# Reshaping a minibinder's interface with a Micromonospora serine protease

The starting design is a 93-residue minibinder that lays one strand and three helices against a serine protease from Micromonospora. Every structure and outcome here is a computational prediction, not an assay result.

Target sequence: MSRQRWAVVALAALALGTAAPPAGPATAAPSRDRVATTSADNRVPVTDTTTYPASATVLLTFPGGRCTGFMISARTVATAGHCVHSGGSSGTWRTNLVAYPGYTGTTAPFGACAATQLFAPQGWTGSANAPGGGDPTQNYGAVRLNCGVGTTTGWYNPGYTTRPVTGSCTTTHGYPADRPGQWTSNAVIRAETAGLLYAPHAFSSGQDGSPVFYTPDPDDWCPTPPQLVIPCPCPPPPFTAHTALGILVSGPGGTGPGLTNSVATRFTAQSVTNLMQWR

Starting design: DEVVSGSNSEQQEFNERISELQKINSNSDGSPERRKRKLKRVKDFLKDLKIEQLDPDDRDGLFSRLRPAIEKLAKNFPDEARELRDLVEEAEK

Predicted complex (target, then binder):
């Protein structure tokens, strides 16, 4: 007997589905951006955001901030749970989310789409943690858009494995608030649990919600200088290219492996099932 | 060990093949041998493409992204572009 283990909110987005979106993204809030990272900054700018997968990497804006997301269908963006809901049973849903796929830092080549529904698992929205904290293994969500822009941007494929993934080469694309435009990094997974991944992707506020995915071509994710701690090239991944295995949710400074690594929510059978229902 | 993808694998591969053409067109790939391998993967994919396995709502978008990439390829690789055009036409019958 299946039970719904996620929550949804419908946003009152009666926009006429126009391609004339709201002006530009929210102003950056850079105060966390330069606080002590424990590794070299391995991010490089993405110079052409109109090509897949950069086109399917989404700037999400809302009052007071930004997140990153990624298309998983024609109309749905996956992102961090805290990008849609503050977490816990006393948390609140965000309002006025706007998506800009492939945003360049100055222009929106694919326009803007408004959110019409937000989704998150009950493990995130019903956890006992204070506002801004939920179960980190449940820190994922989705945004339904008032447009089908994914047919032009392409989309990432969420996947999961129960195999060990430490040592895998991963890429992320995202929108750090401390600098303009889309940025990418390559890093090797250093540690894992059933629900979390740890890798030294450099992180600034705004990258919350970025896809952590396998890349099939090591030269695409090992620019110069090379990754500091793991050499390239990488072994072939267990999935086809651009399979997302997790969602970046925080930088270093937590506990255990999270002290020196960024943290991603790792996809599981439950989370992929939920994402497929929301797409 | 369990390895599960959430999406239709044909659509995922289509997106990847488009990305490979775009890398060739931007000169970001770096070597003739890598270009040849990418072109071979694109050709093999189009030869075997079963458009009924694509989501009908996404199909037109995928081809509308593919065709400009083939036409840009023609500037430097006209024979390869012609071959890919023919494969696209055959796949759409």
């Amino acid at each position: 007997m299946s039970r719904q283990r996620w929550a949804v909110v419908a946003l009152a987005a009666l926009a006429l589905g126009t391609a004339a979106p709201p002006a530009g993204p929210a102003t950056a809030a850079p105060s966390r951006d330069r606080v002590a990272t424990t590794s070299a900054d391995n991010r490089v700018p993405v110079t052409d955001t109109t090509t897949y997968p950069a086109s399917a990497t989404v700037l999400l804006t809302f009052p007071g901030g930004r997140c990153t997301g990624f298309m998983i269908s024609a109309r749905t963006v996956a992102t961090a749970g805290h990008c849609v809901h503050s977490g816990g049973s006393s948390g609140t849903w965000r309002t006025n989310l706007v998506a800009y796929p492939g945003y360049t830092g100055t222009t929106a080549p694919f326009g803007a789409c408004a959110a019409t529904q937000l989704f998150a698992p009950q493990g995130w929205t019903g956890s006992a943690n204070a506002p801004g904290g939920g179960d980190p293994t449940q820190n994922y969500g989705a945004v339904r858009l008032n447009c089908g822009v994914g047919t032009t941007t392409g989309w990432y494929n969420p996947g999961y494995t129960t195999r060990p993934v430490t040592g895998s080469c991963t890429t992320t694309h995202g929108y750090p608030a401390d600098r303009p435009g889309q940025w990418t990094s390559n890093a090797v997974i250093r540690a894992e649990t059933a629900g979390l991944l740890y890798a030294p992707h450099a992180f600034s506020s705004g990258q919350d919600g970025s896809p952590v995915f396998y890349t099939p071509d090591p030269d695409d994710w090992c620019p110069t200088p090379p990754q500091l701690v793991i050499p390239c090239p990488c072994p072939p991944p267990p999935f086809t290219a651009h399979t997302a295995l997790g969602i970046l949710v925080s930088g270093p400074g937590g506990t255990g492996p999270g002290l020196t690594n960024s943290v991603a929510t790792r996809f599981t059978a439950q989370s992929v099932t939920n994402l497929m229902q929301w797409r | 060990d369990e390895v599960v993808s959430g999406s239709n694998s044909e659509q995922q591969e289509f997106n990847e093949r488009i990305s490979e053409l775009q890398k060739i067109n931007s000169n970001s790939d770096g070597s003739p041998e890598r270009r040849k391998r990418k072109l071979k993967r694109v050709k093999d994919f189009l030869k075997d493409l079963k458009i009924e396995q694509l989501d009908p709502d996404d199909r037109d978008g995928l081809f509308s992204r593919l065709r400009p990439a083939i036409e840009k390829l023609a500037k430097n690789f006209p024979d390869e572009a012609r071959e890919l055009r023919d494969l696209v036409e055959e796949a759409e019958k």

Protease residues are always marked "target"; all others belong to the binder. V4 and G6 pair their backbones with target Y160 and P158. Helix 1 runs across target Y52 and H242, helix 2 offers R34 and K38 to acidic target D217, and helix 3 reaches target T152 and W155. Each mutant is built on the best design so far, the incumbent, and compared with it.

## The strand and the helices beside it

Relative to the incumbent, V4->K, Q11->A and E16->N leave the predicted association about the same. K4 keeps the backbone bond to target Y160 but loses valine's packing, while A11 gives up a glancing contact with target W155. N16 still hydrogen-bonds to target H242 and adds the backbone of target A241. Gains and losses may cancel, and the starting design stays.

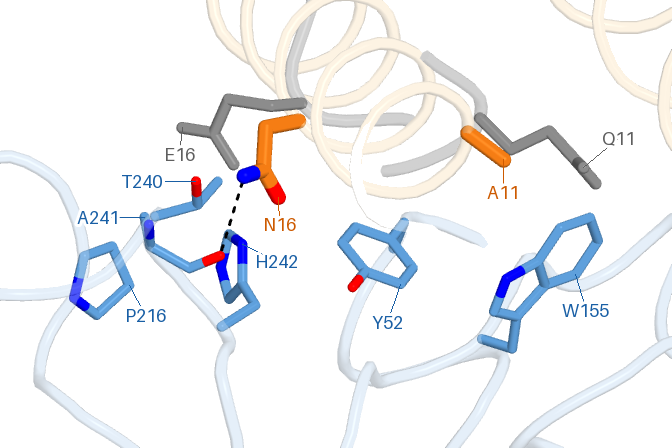
E16->N and Q11->A near target W155, A241 and H242, with old side chains gray, new ones orange and target residues blue. Throughout, dashed lines are the polar contacts of just the one model drawn; the discussion ignores those that don't recur across predictions.

Pairing E2->Q with R65->M gives a predicted regression. E2 hydrogen-bonds to target Y160, and R65 to the backbone of target T152, a bond methionine's side chain cannot donate. The mutant cannot be placed reliably, so neither substitution can be singled out.

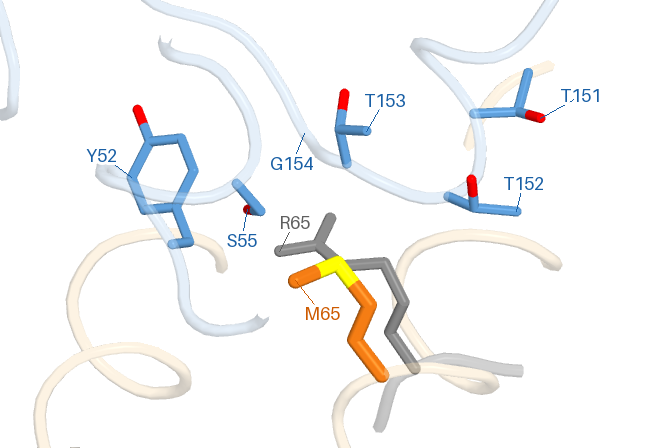
R65->M beside target T151, T152 and T153.

The mutant with D1->E and Q22->W is expected to be a weaker binder than the incumbent. D1 rests against target R163 and Q22 against target T51. Tryptophan may be too bulky there, but the mutant's position is too uncertain to tell.

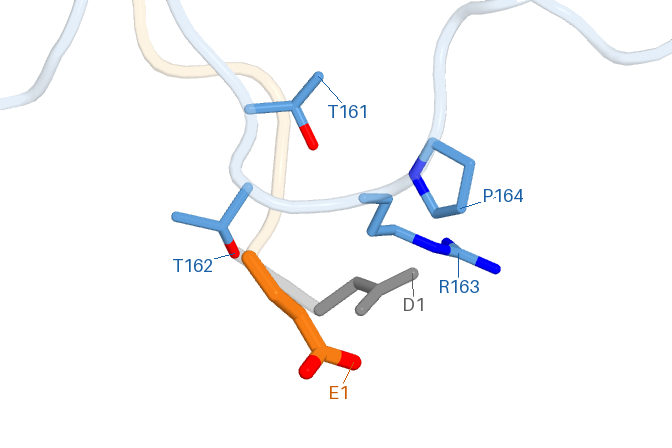
D1->E beside target T162 and R163.

As a result of S7->T, N15->L and Q22->N, predicted affinity decreases. Loop residue S7 hydrogen-bonds to target N157 and R279, while N15 and Q22 lie against target Y52 and T51. No dependable arrangement emerges to show which contact suffers.

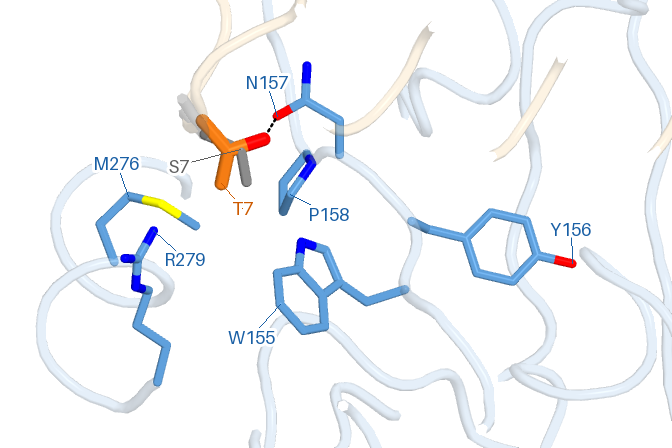
S7->T near target N157, P158 and R279.

## The rim of the interface

On its own, S28->E does not appreciably alter the modelled association. This loop serine has no lasting contact, whereas glutamate reaches target T47, and Q22 gains a hydrogen bond to the backbone of target Y52. Such bonds may only repay the cost of displacing water. The substitution is not kept.

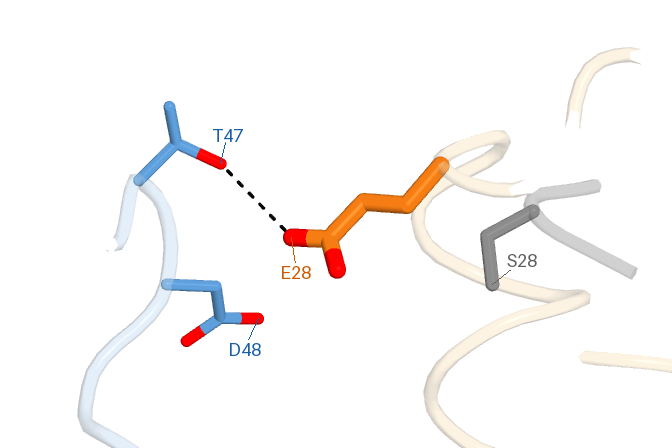
S28->E beside target T47 and D48.

Combining Q11->D, S19->L and R65->L is a computed step backward. Q11 only grazes target W155, but S19 and R65 hydrogen-bond to the backbones of target Y52 and T152. Leucine side chains can do neither, which may be why the mutant finds no convincing placement.

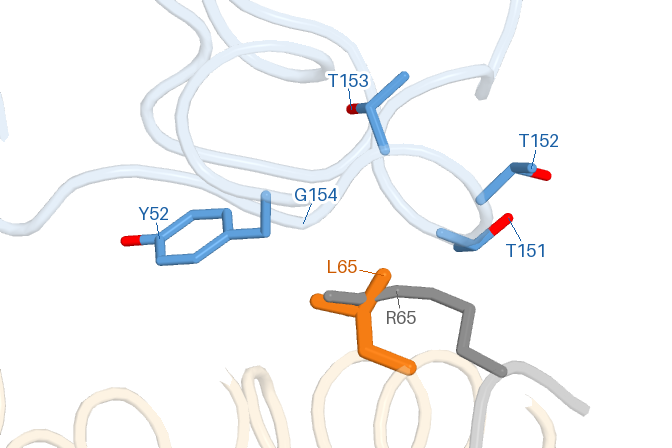
R65->L near target T151, T152 and G154.

With E2->L and R34->L, the mutant is predicted to be the weaker binder. Its geometry is uncertain, but leucine can replace neither E2's side-chain hydrogen bond to target Y160 nor R34's salt bridge to target D217. That acidic patch plausibly prefers a positive partner.

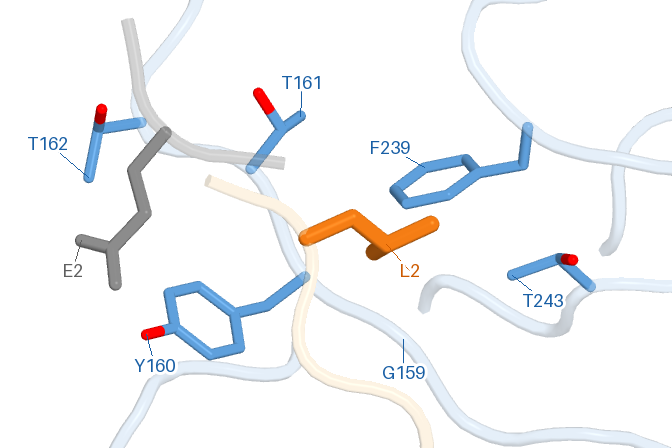
E2->L, laid onto the earlier design's pose, near target Y160 and T161.

## Where the strand meets helix 1

With S5->Y, S9->R and N15->Q, predicted affinity increases, and this mutant becomes the incumbent. Y5 trades serine's hydrogen bond to target N157 for packing against target F239 and T243, plus a bond to the backbone of target T240. R9 reaches target T240, where serine had no steady partner. Q15, one methylene longer than asparagine, stays on target Y52 and adds a bond to the backbone of target W155.

Together these gains appear to outweigh the loss of S19's packing and R65's hydrogen bond, though their separate shares are unknown.

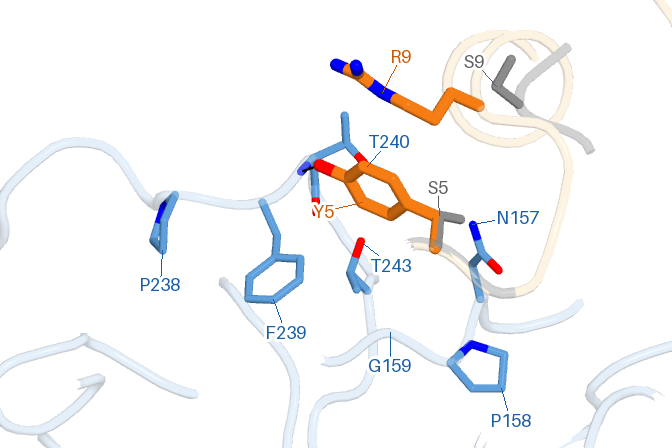
S5->Y and S9->R near target F239, T240 and T243.

Relative to this incumbent, R9->E, Q12->L and Q22->L greatly weaken the predicted association. They reverse a charge beside target T240, remove the Q12 amide that bonds to target Y52 and the backbone of target A241, and change the residue resting on target T51. Losing Q12's bonds is a plausible cause, but there is no trustworthy model of the complex to check.

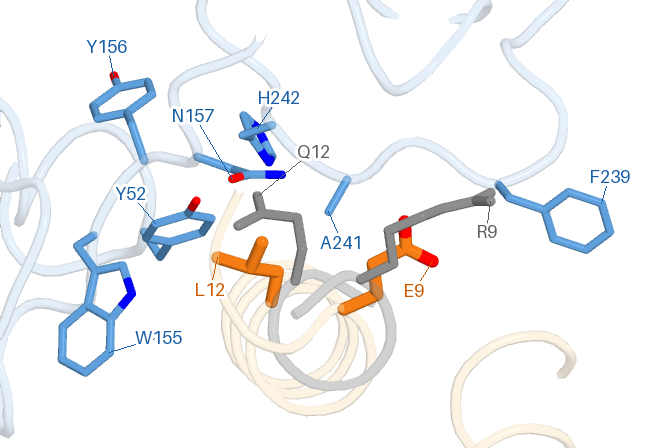
Q12->L and R9->E near target Y52, N157 and A241.

The set S7->F, E10->A and Q15->H is a predicted regression. F7 leans on target R279 but loses serine's side-chain bond to target N157. H15 touches target Y52 and G154 without glutamine's bond to target W155, and position 10 has no stable contact either way. Although S19 and R65 recover their earlier contacts, exchanging these hydrogen bonds for ring packing seems a poor trade.

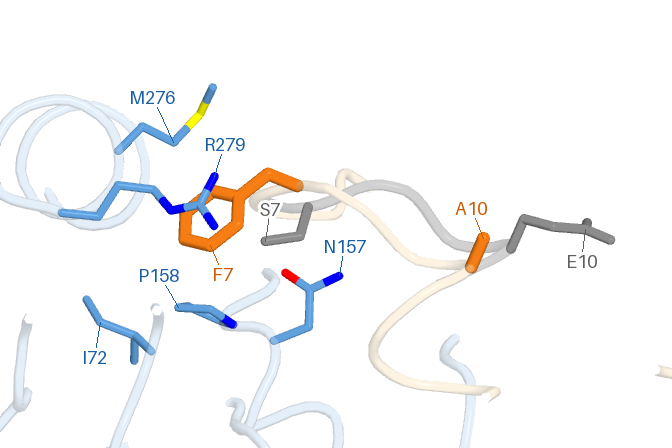
S7->F and E10->A with target N157, M276 and R279.

## Along helix 1

The mutant carrying Q11->N and E16->N is predicted to be a far stronger binder, and takes over as incumbent. Position 11 still only brushes target W155. E16 hydrogen-bonds to target H242, whereas N16 also bonds to target T240 and the backbone of target A241. Y5 and Q12 settle against target T240, and Q12 gains a bond to target N157 as G6 loses one.

An amide both donates and accepts hydrogen bonds, which may suit this site. Yet E16->N brings no net gain in the first mutant, so the benefit may depend on N11 or on the other substitutions present.

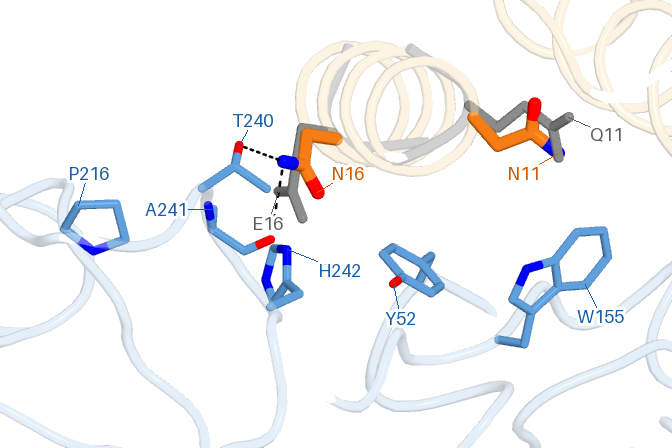
E16->N and Q11->N near target W155, T240, A241 and H242.

As a result of S19->G, computed affinity increases, and glycine is carried forward. Serine packs against target Y52 and bonds to its backbone; glycine hardly meets it, while S26 now contacts target D48. Removing the side chain may let the helix sit more comfortably, though the contacts alone do not explain the gain.

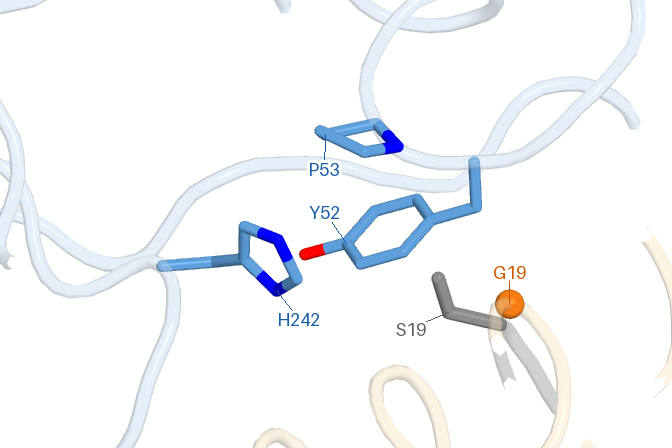
S19->G beside target Y52, P53 and H242.

## The N-terminus and the helical face

Together, D1->Q, Q15->M and R37->E weaken the modelled association. Q1 engages target R163 more closely, but E2 loses its backbone bond to target T161. M15 lies against target Y52, G154 and W155 without glutamine's hydrogen bond, and E37 forfeits the salt bridge to target D219. The added contacts apparently cannot cover these polar losses.

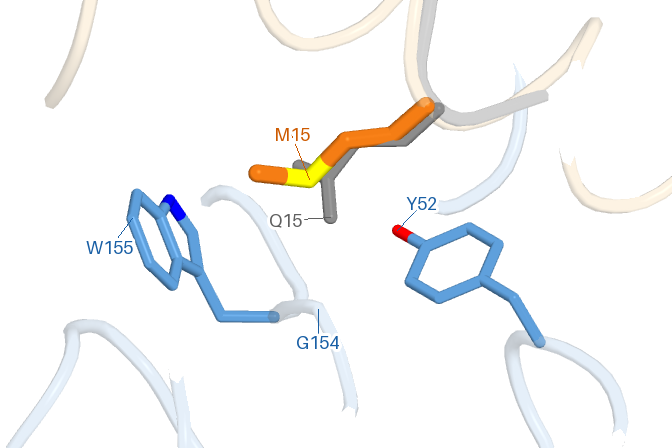
Q15->M beside target Y52, G154 and W155.

V4->K with G61->A yields essentially no predicted change, so the incumbent stays. K4 retains both backbone pairing and packing with target Y160. A61 rests on target T151 and W155, where glycine only skims the former. Elsewhere, D58 gains a salt bridge to target R279, while R34 loses its bridge to target D217 and S7 a bond to target N157, suggesting an even exchange.

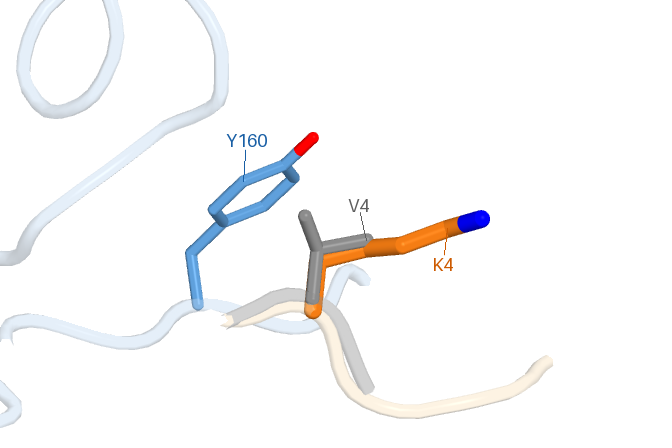
V4->K beside target Y160.

## What this target wants

The best design carries S5->Y, S9->R, Q11->N, N15->Q, E16->N and S19->G. It is predicted to bind far better than the start, with a confidently modelled interface.

Final design: DEVVYGSNRENQEFQNRIGELQKINSNSDGSPERRKRKLKRVKDFLKDLKIEQLDPDDRDGLFSRLRPAIEKLAKNFPDEARELRDLVEEAEK

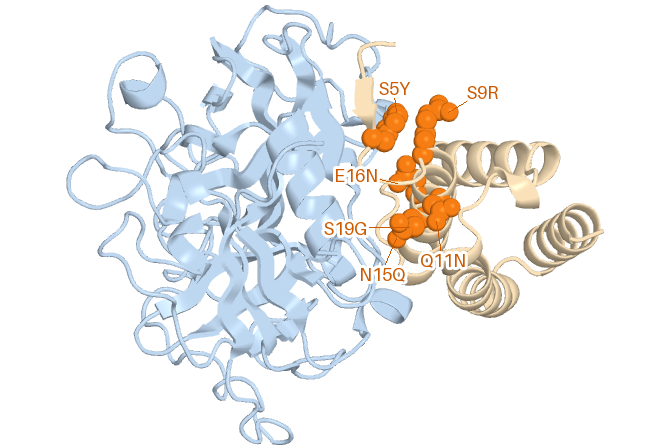
The final complex, with the target pale blue, the binder pale orange and side chains that differ from the start as orange spheres.

The predictions favor backbone pairing from positions 4 and 6 to target Y160 and P158, with valine or lysine tolerated at 4 and tyrosine at 5 against target F239 and T243. They favor a small hydroxyl side chain at 7 and amides at 12, 15 and 16, forming hydrogen bonds across target Y52, W155, N157 and T240 to H242. Glycine is preferred to serine at 19, and positive side chains at 34, 37, 38 and 41 complement target D217, D219 and D220.

They disfavor replacing these polar side chains with hydrophobic ones, or turning an acidic residue toward the acidic patch. Both cautions come from combined substitutions, so they describe a pattern more firmly than any single position.